# Fitting a minibinder to an SCP2 domain

The target, an SCP2 sterol-binding domain-containing protein from Micromonosporaceae, poses a problem of mixed chemistry. Nonpolar side chains lie among charged ones on its surface, so a binder must cover the former without stripping water from the latter and leaving them unpaired. Every structure and binding outcome here comes from computation, and nothing has been measured.

Target sequence: MDRTVEYFSGPARERTKLLPRGFSATVRLDLRRPGRIDHWYLIITERDISISQEGEREADCVISADGEVFDRLVAGADPTAATLRSELVFRGSPSVMIHFQRLLPGPPDARGPKRVHGGGGEGRGR

Starting minibinder, 66 residues: DIEFYEKIMSELKYIEIAAKDEEIEDKISSALSAIYTNEDPELSPKEILRKLLEKARKVVEEAKKQ

Predicted structure:
Amino acid sequence: MDRTVEYFSGPARERTKLLPRGFSATVRLDLRRPGRIDHWYLIITERDISISQEGEREADCVISADGEVFDRLVAGADPTAATLRSELVFRGSPSVMIHFQRLLPGPPDARGPKRVHGGGGEGRGR
Amino acid sequence: DIEFYEKIMSELKYIEIAAKDEEIEDKISSALSAIYTNEDPELSPKEILRKLLEKARKVVEEAKKQ
């Protein structure tokens, strides 16, 4: 099963509680794969998310990325970093652009900067 | 709005590229991710975007004071 479909069919639903009250959006994901572009539609509310491959629909925001980039994002990679590197591109609703990250598993405190070196110098001892 | 978002995001991307320092870039992305995750979801998108830009500039400014 596609990792994006699997994530938004289950785990992402636990994160809809982080969205503002009354949030509702249709999002199109354009994910580039070798020789094709997958088009997914997410129907997102504060209570639920559904994902489908239905054809042309109006979307509040179109999100574009390489499929491998997005696979890493649903696995925990930092979506803010990807956005800043233009690996994840949003067009449309600013509300979606701001709040979509809340649905992805990579929160800042799970990735935050740390000294990865042990106590000798600049490292962090955890 | 869409134009406002695009302008802010372009400036954020420029700030990160101009830093040319992977550690500073990581600090920027980490700080912005904290805003995305921890700010009150009821704040307007415009206010959140303004906070993102102000924070990115502050991170770079503090890094360059050394």

Each mutant is compared with the baseline, the best design so far, and its replacements carry forward only if it becomes the new baseline. Residues belong to the binder unless marked as the target's.

## Helix 2 and the following loop

Problem: The starting design has no reliable docked position, so its contacts are unknown. How does arginine in place of loop residue Glu42 fare?

Solution: The mutant ranks lower. It also lacks a reliable position, so contacts cannot explain the cost of reversing this charge.

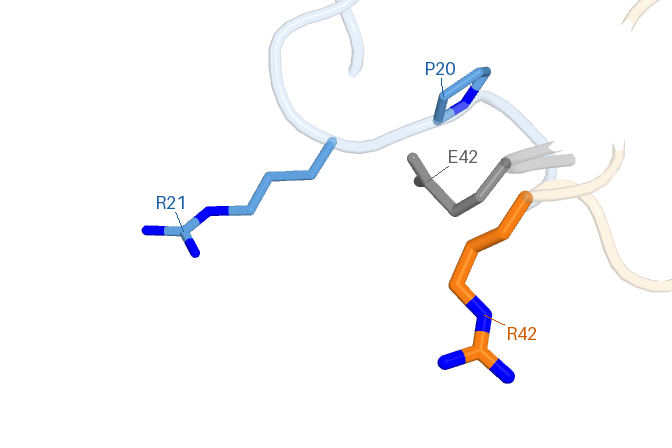
Arginine (orange) in place of Glu42 (gray), with target Pro20 and Arg21 (blue). Throughout, dashed lines are the polar contacts of just the one model drawn; the description keeps to bonds found in a majority of the models.

Problem: Tyr36, in helix 2, likewise has no known partners. What does isoleucine in place of Tyr36 do?

Solution: Predicted affinity increases, making this the baseline. The binder now docks credibly, with Ile36 against target Gln101 and a backbone hydrogen bond to target Arg102. A compact side chain probably fits where the ring does not.

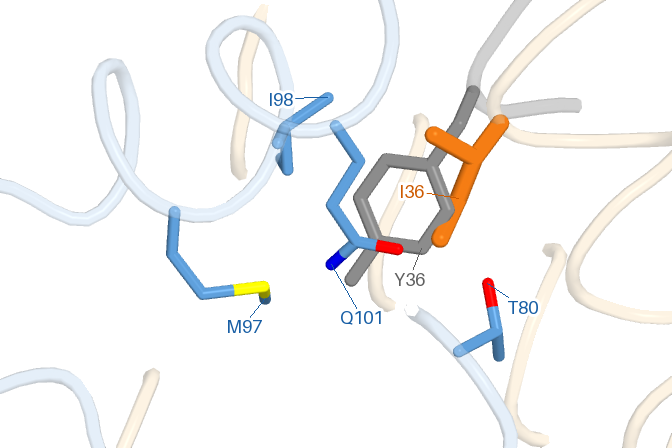
Isoleucine in place of Tyr36, with target Ile98 and Gln101.

## Across the helical face

Problem: Glu16, in helix 1, rests against target Leu84. What follows from tyrosine in place of Glu16?

Solution: Predicted affinity increases greatly, and the mutant becomes the baseline. Tyr16 lies against target Leu84 and Arg85 and hydrogen-bonds to the latter. Tyrosine likely suits this mixed patch by combining a broad ring with a polar tip.

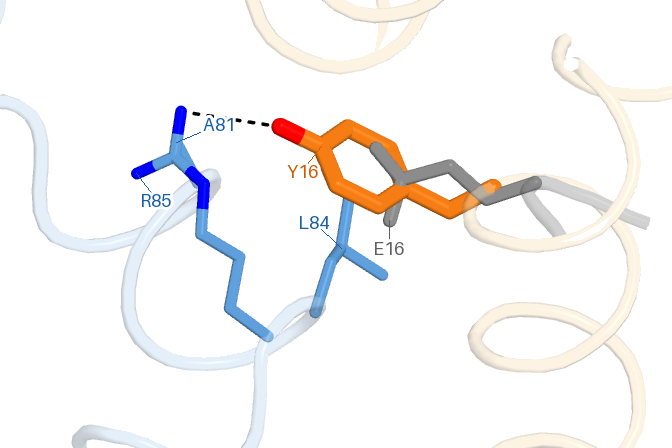
Tyrosine in place of Glu16, with target Leu84 and Arg85.

Problem: Lys13 (helix 1) contacts target Leu84 and hydrogen-bonds to target Ser86, while Pro45 (helix 3) meets target Pro94 and Ser95. What about phenylalanine in place of Lys13 with glutamine in place of Pro45?

Solution: The pair is predicted to impair binding. Phe13 only grazes its partners and Tyr5 leaves target Pro94, although Gln45 adds target Ile98 and helix 2 gains contacts. Losing the lysine's interactions may be responsible, but neither replacement is tested alone.

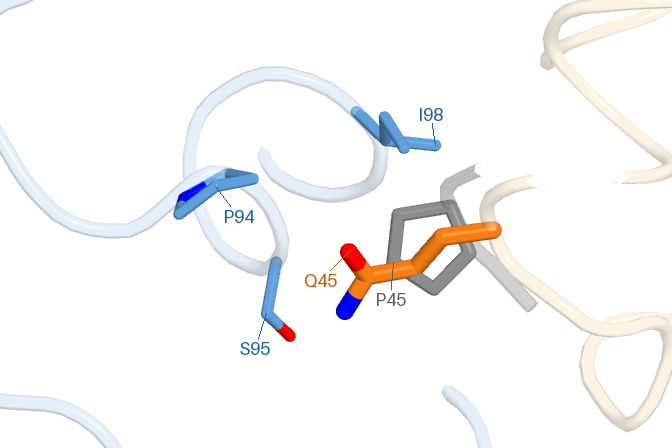
Glutamine in place of Pro45, with target Pro94, Ser95 and Ile98.

Problem: Ile36 engages target Gln101 and Arg102. How does valine in place of Ile36 compare?

Solution: It ranks about the same. Both interactions persist, suggesting that either branched aliphatic side chain suffices.

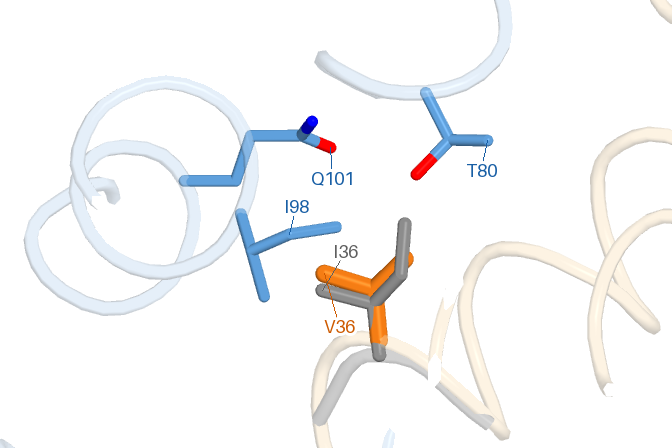
Valine in place of Ile36, with target Ile98 and Gln101.

## The loop and its flanking helices

Problem: Glu42 now lies against target Pro20, forms a salt bridge with target Arg21 and hydrogen-bonds to that arginine's backbone. What does phenylalanine in place of Glu42 do?

Solution: Predicted affinity decreases. Phe42 makes no lasting contact, probably because its ring cannot reproduce the carboxylate's polar interactions.

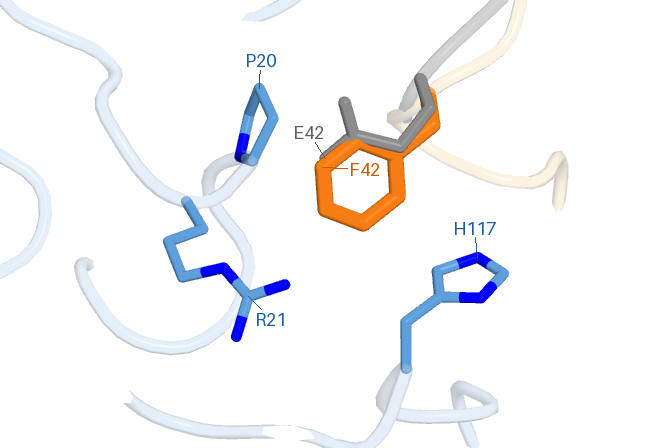
Phenylalanine in place of Glu42, with target Pro20 and Arg21.

Problem: Ser30, in helix 2, has no regular partner, while Glu42 holds target Pro20 and Arg21. What if histidine in place of Ser30 accompanies phenylalanine in place of Glu42?

Solution: This mutant ranks lower. His30 reaches target Pro107, but Phe42 merely brushes target Arg21. Since Phe42 is unfavorable alone, it is the likelier cause.

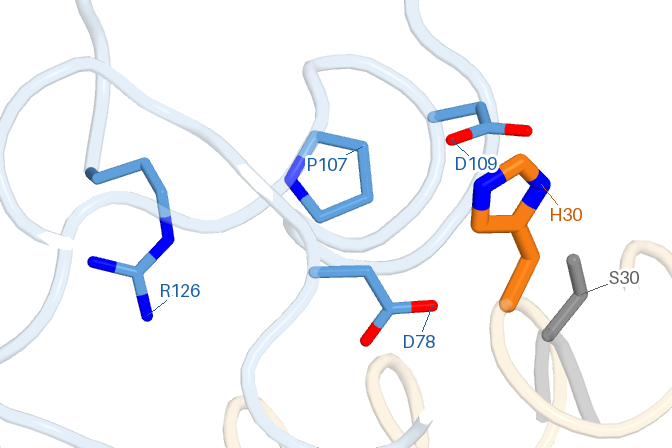
Histidine in place of Ser30, with target Asp78 and Pro107.

## Helices 1 and 3

Problem: Asp1, at the N-terminus, makes no lasting contact, and Pro45 meets target Pro94 and Ser95. How does serine in place of Asp1 with valine in place of Pro45 fare?

Solution: The pair is expected to enhance affinity, and both join the baseline. Val45 keeps proline's partners and Ile2 gains target Pro94, although the Glu42 salt bridge and some packing by Leu32 and Leu49 disappear. The helices may settle more favorably, but neither replacement can take sole credit.

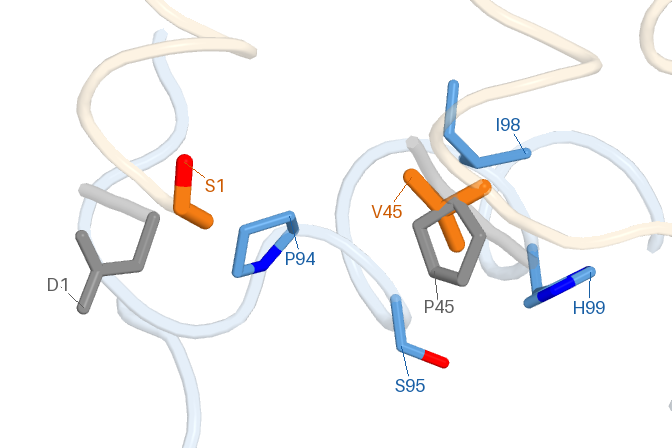
Valine in place of Pro45 and serine in place of Asp1, with target Pro94 and Ser95.

Problem: Leu12, in helix 1, only grazes target Leu84. What follows from lysine in place of Leu12?

Solution: Predicted affinity decreases sharply. Lys12 brushes target Thr83 and the binder shifts, gaining a salt bridge from Glu25 to target Arg85 but losing packing at Ile2, Tyr5 and Lys13. Leucine may support helix 1 in a way a charged residue cannot.

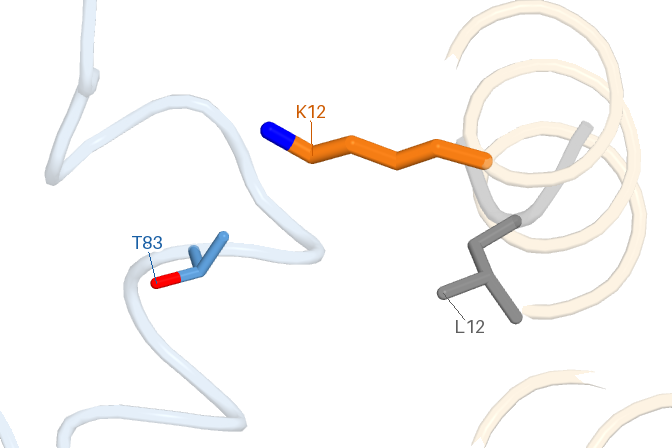
Lysine in place of Leu12, with target Thr83 and the baseline overlaid on the mutant's pose.

Problem: Lys46, in helix 3, has no regular target partner. What does serine in place of Lys46 do?

Solution: Predicted affinity is essentially unchanged. Ser46 also has none, consistent with a position outside the interface.

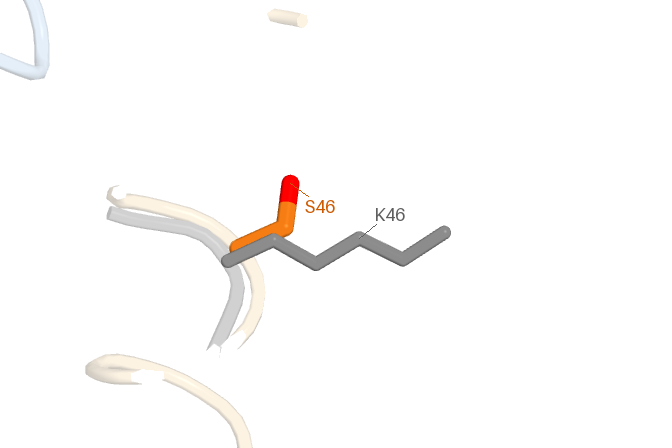
Serine in place of Lys46, with no target residue near enough to show.

## Around the rim

Problem: Ser30 now skims target Asp78 and Pro108, and loop residue Pro41 rests on target Pro20. What about aspartate in place of Ser30 with leucine in place of Pro41?

Solution: The mutant ranks far lower and no longer docks reliably. Repulsion from target Asp78 or loss of proline's rigidity could contribute, but the effects cannot be separated.

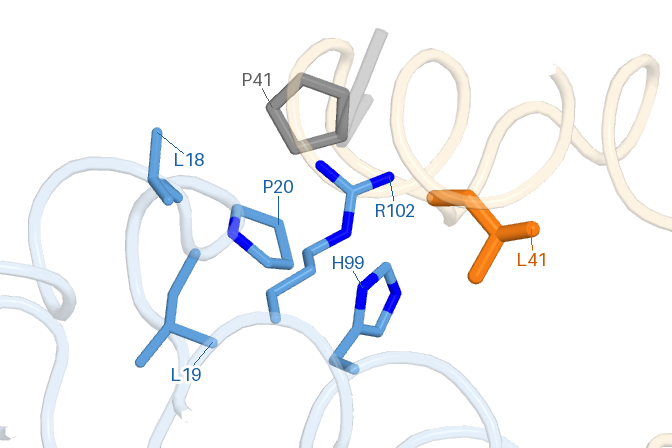
Leucine in place of Pro41, overlaid on the baseline pose, with target Pro20 and Arg102.

Problem: Ile2, in helix 1, sits against target Pro94. How does leucine in place of Ile2 compare?

Solution: The ranking hardly moves. Leu2 lightly touches target Gly92, Pro94 and Met97, so exact shape seems unimportant here.

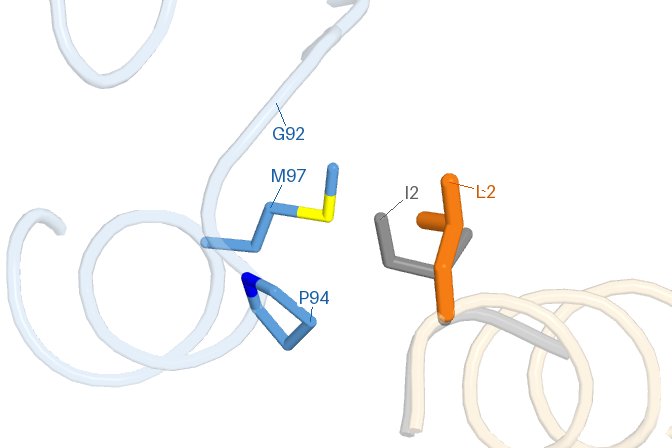
Leucine in place of Ile2, with target Gly92, Pro94 and Met97.

Problem: Loop residue Asp40 grazes target Arg102. What does glutamate in place of Asp40 do?

Solution: It is expected to reduce affinity. Glu40 has no lasting contact, but so small a loss explains little. The shorter aspartate may better support the loop's shape.

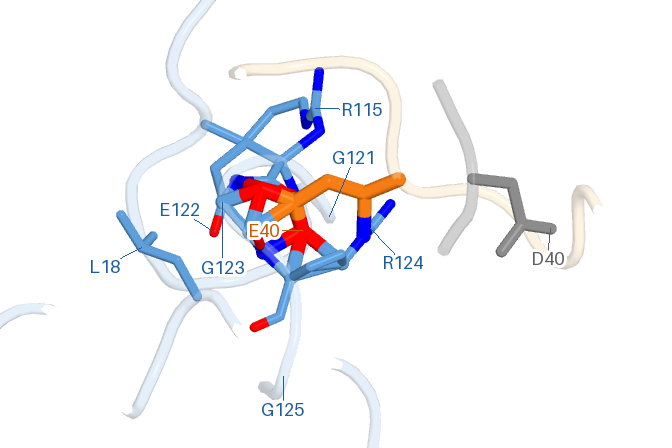
Glutamate in place of Asp40, with target Leu18, Arg115 and Arg124.

## Along helix 2

Problem: Ser29 hydrogen-bonds to target Asp78 and contacts target Ala81. What follows from alanine in place of Ser29?

Solution: Predicted affinity stays about level. Ala29 keeps the packing without the hydrogen bond, and Leu32 regains target Leu84, which may compensate.

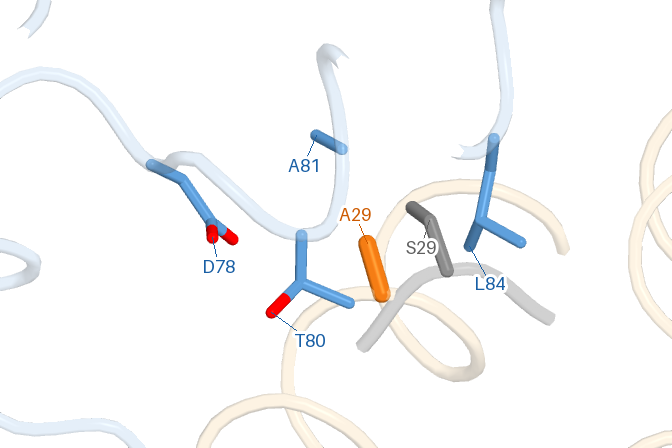
Alanine in place of Ser29, with target Asp78 and Ala81.

Problem: Ala34 just reaches target Pro108. How does valine in place of Ala34 fare?

Solution: It ranks alongside the baseline. Val34 meets target Asp109, a charged partner that probably offers a nonpolar group little.

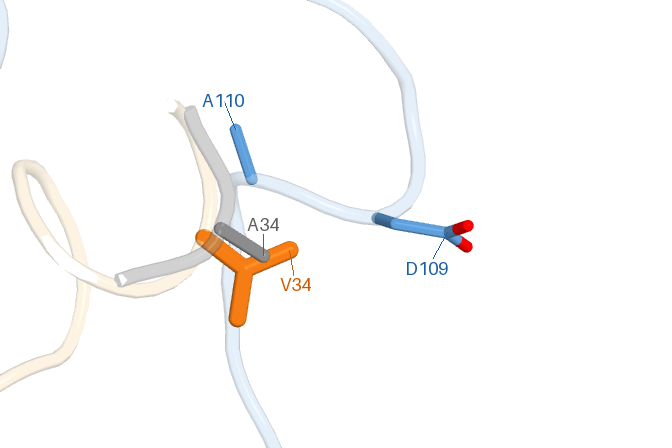
Valine in place of Ala34, with target Asp109 and Ala110.

Problem: Thr37 skims target Arg15, Arg102 and Pro107. What about asparagine in place of Thr37?

Solution: Little change in binding is predicted. Asn37 only brushes target Arg15, Gln101 and Arg102, suggesting that neither side chain contributes much.

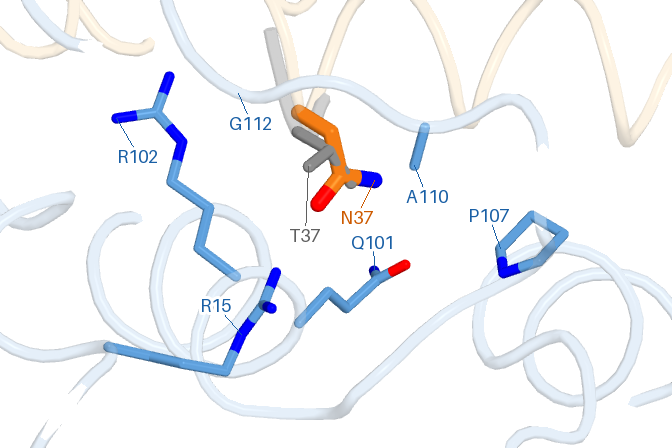
Asparagine in place of Thr37, with target Arg15, Gln101 and Arg102.

Problem: Leu32 lies against target Thr80. What does tyrosine in place of Leu32 do?

Solution: It is predicted to impair binding severely. Tyr32 keeps target Thr80, adds target Leu84 and hydrogen-bonds to target Gln101, so the contacts do not explain the result. Crowding or the cost of burying a hydroxyl is possible.

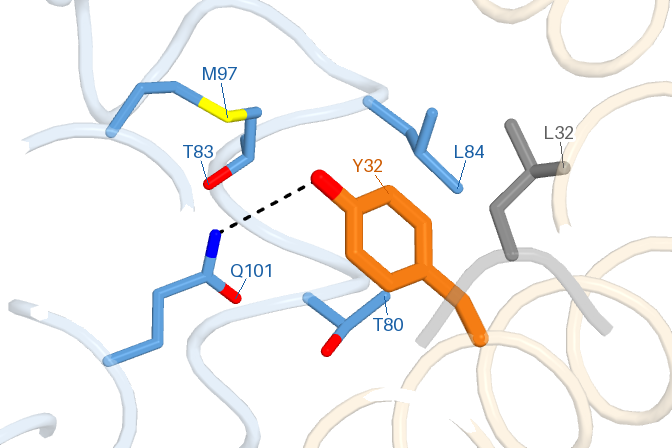
Tyrosine in place of Leu32, with target Thr80, Leu84 and Gln101.

Problem: Thr37 lightly touches target Arg15, Arg102 and Pro107, while Val59 (helix 3) has no regular partner. How does lysine in place of Thr37 with isoleucine in place of Val59 compare?

Solution: The mutant ranks about the same. Lys37 hydrogen-bonds to the backbone of target Leu104 but approaches the like-charged target Arg15, effects that may cancel. Ile59 makes no lasting contact.

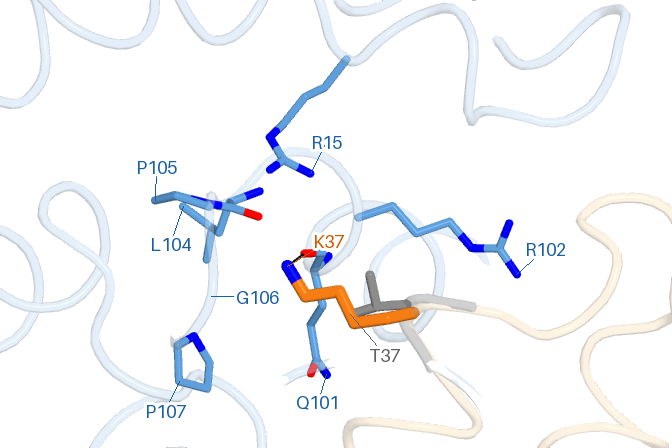
Lysine in place of Thr37, with target Arg15 and Leu104.

## Helix 1 at target Leu84 and Arg85

Problem: Leu12 grazes target Leu84, while Tyr16 covers target Leu84 and Arg85 and hydrogen-bonds to the latter. What follows from methionine in place of Leu12 with arginine in place of Tyr16?

Solution: Predicted affinity decreases greatly. Met12 still grazes target Leu84, and Arg16 keeps tyrosine's packing partners but hydrogen-bonds to that leucine's backbone instead. Positive charge beside target Arg85 is a plausible cause, though methionine may contribute.

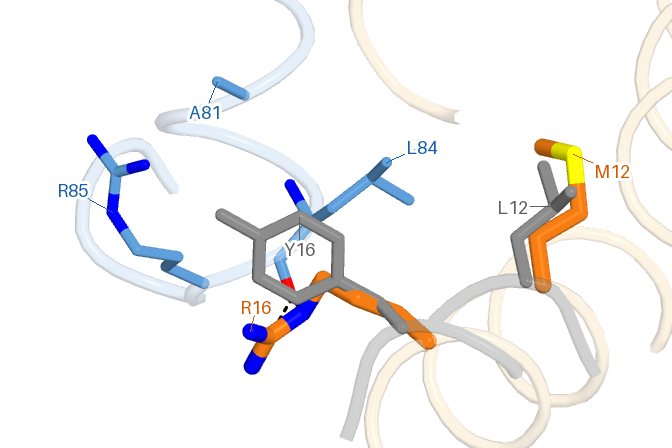
Arginine in place of Tyr16 and methionine in place of Leu12, with target Leu84 and Arg85.

## The whole interface

The best design ranks far higher than the start. It carries serine in place of Asp1, tyrosine in place of Glu16, isoleucine in place of Tyr36 and valine in place of Pro45.

Final sequence: SIEFYEKIMSELKYIYIAAKDEEIEDKISSALSAIITNEDPELSVKEILRKLLEKARKVVEEAKKQ

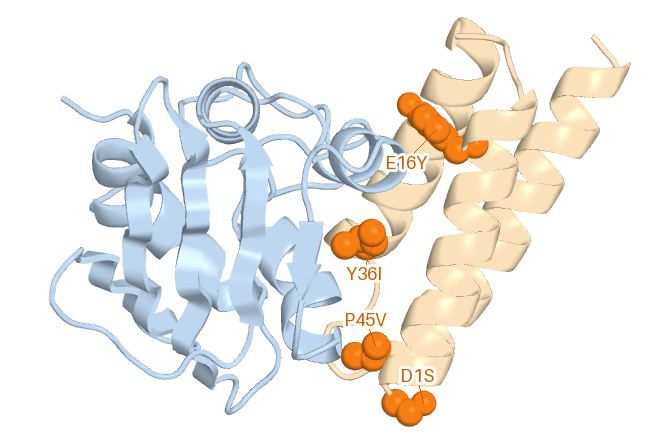
The final complex, with the target pale blue, the binder pale orange and the replaced side chains as orange spheres.

The predictions favor tyrosine at binder position 16, against target Leu84 and Arg85, and isoleucine or valine at 36, against target Gln101. They also favor keeping Leu12, Lys13 and Leu32 near target Thr80 to Ser86, although Lys13 is never varied alone. Ile2, Tyr5, Val45 and Ile48 supply largely nonpolar cover for target Pro94 to Ile98. In the loop, the preferred residues are Asp40, probably Pro41, and Glu42, whose hydrogen bond to the backbone of target Arg21 persists without the salt bridge. Positions 29, 34, 37 and 46 tolerate the replacements tried.

The predictions argue against tyrosine at 32 or 36, lysine at 12, glutamate at 40, arginine or phenylalanine at 42 and, less certainly, arginine at 16. On this surface, suitable size and charge appear to matter more than added contacts.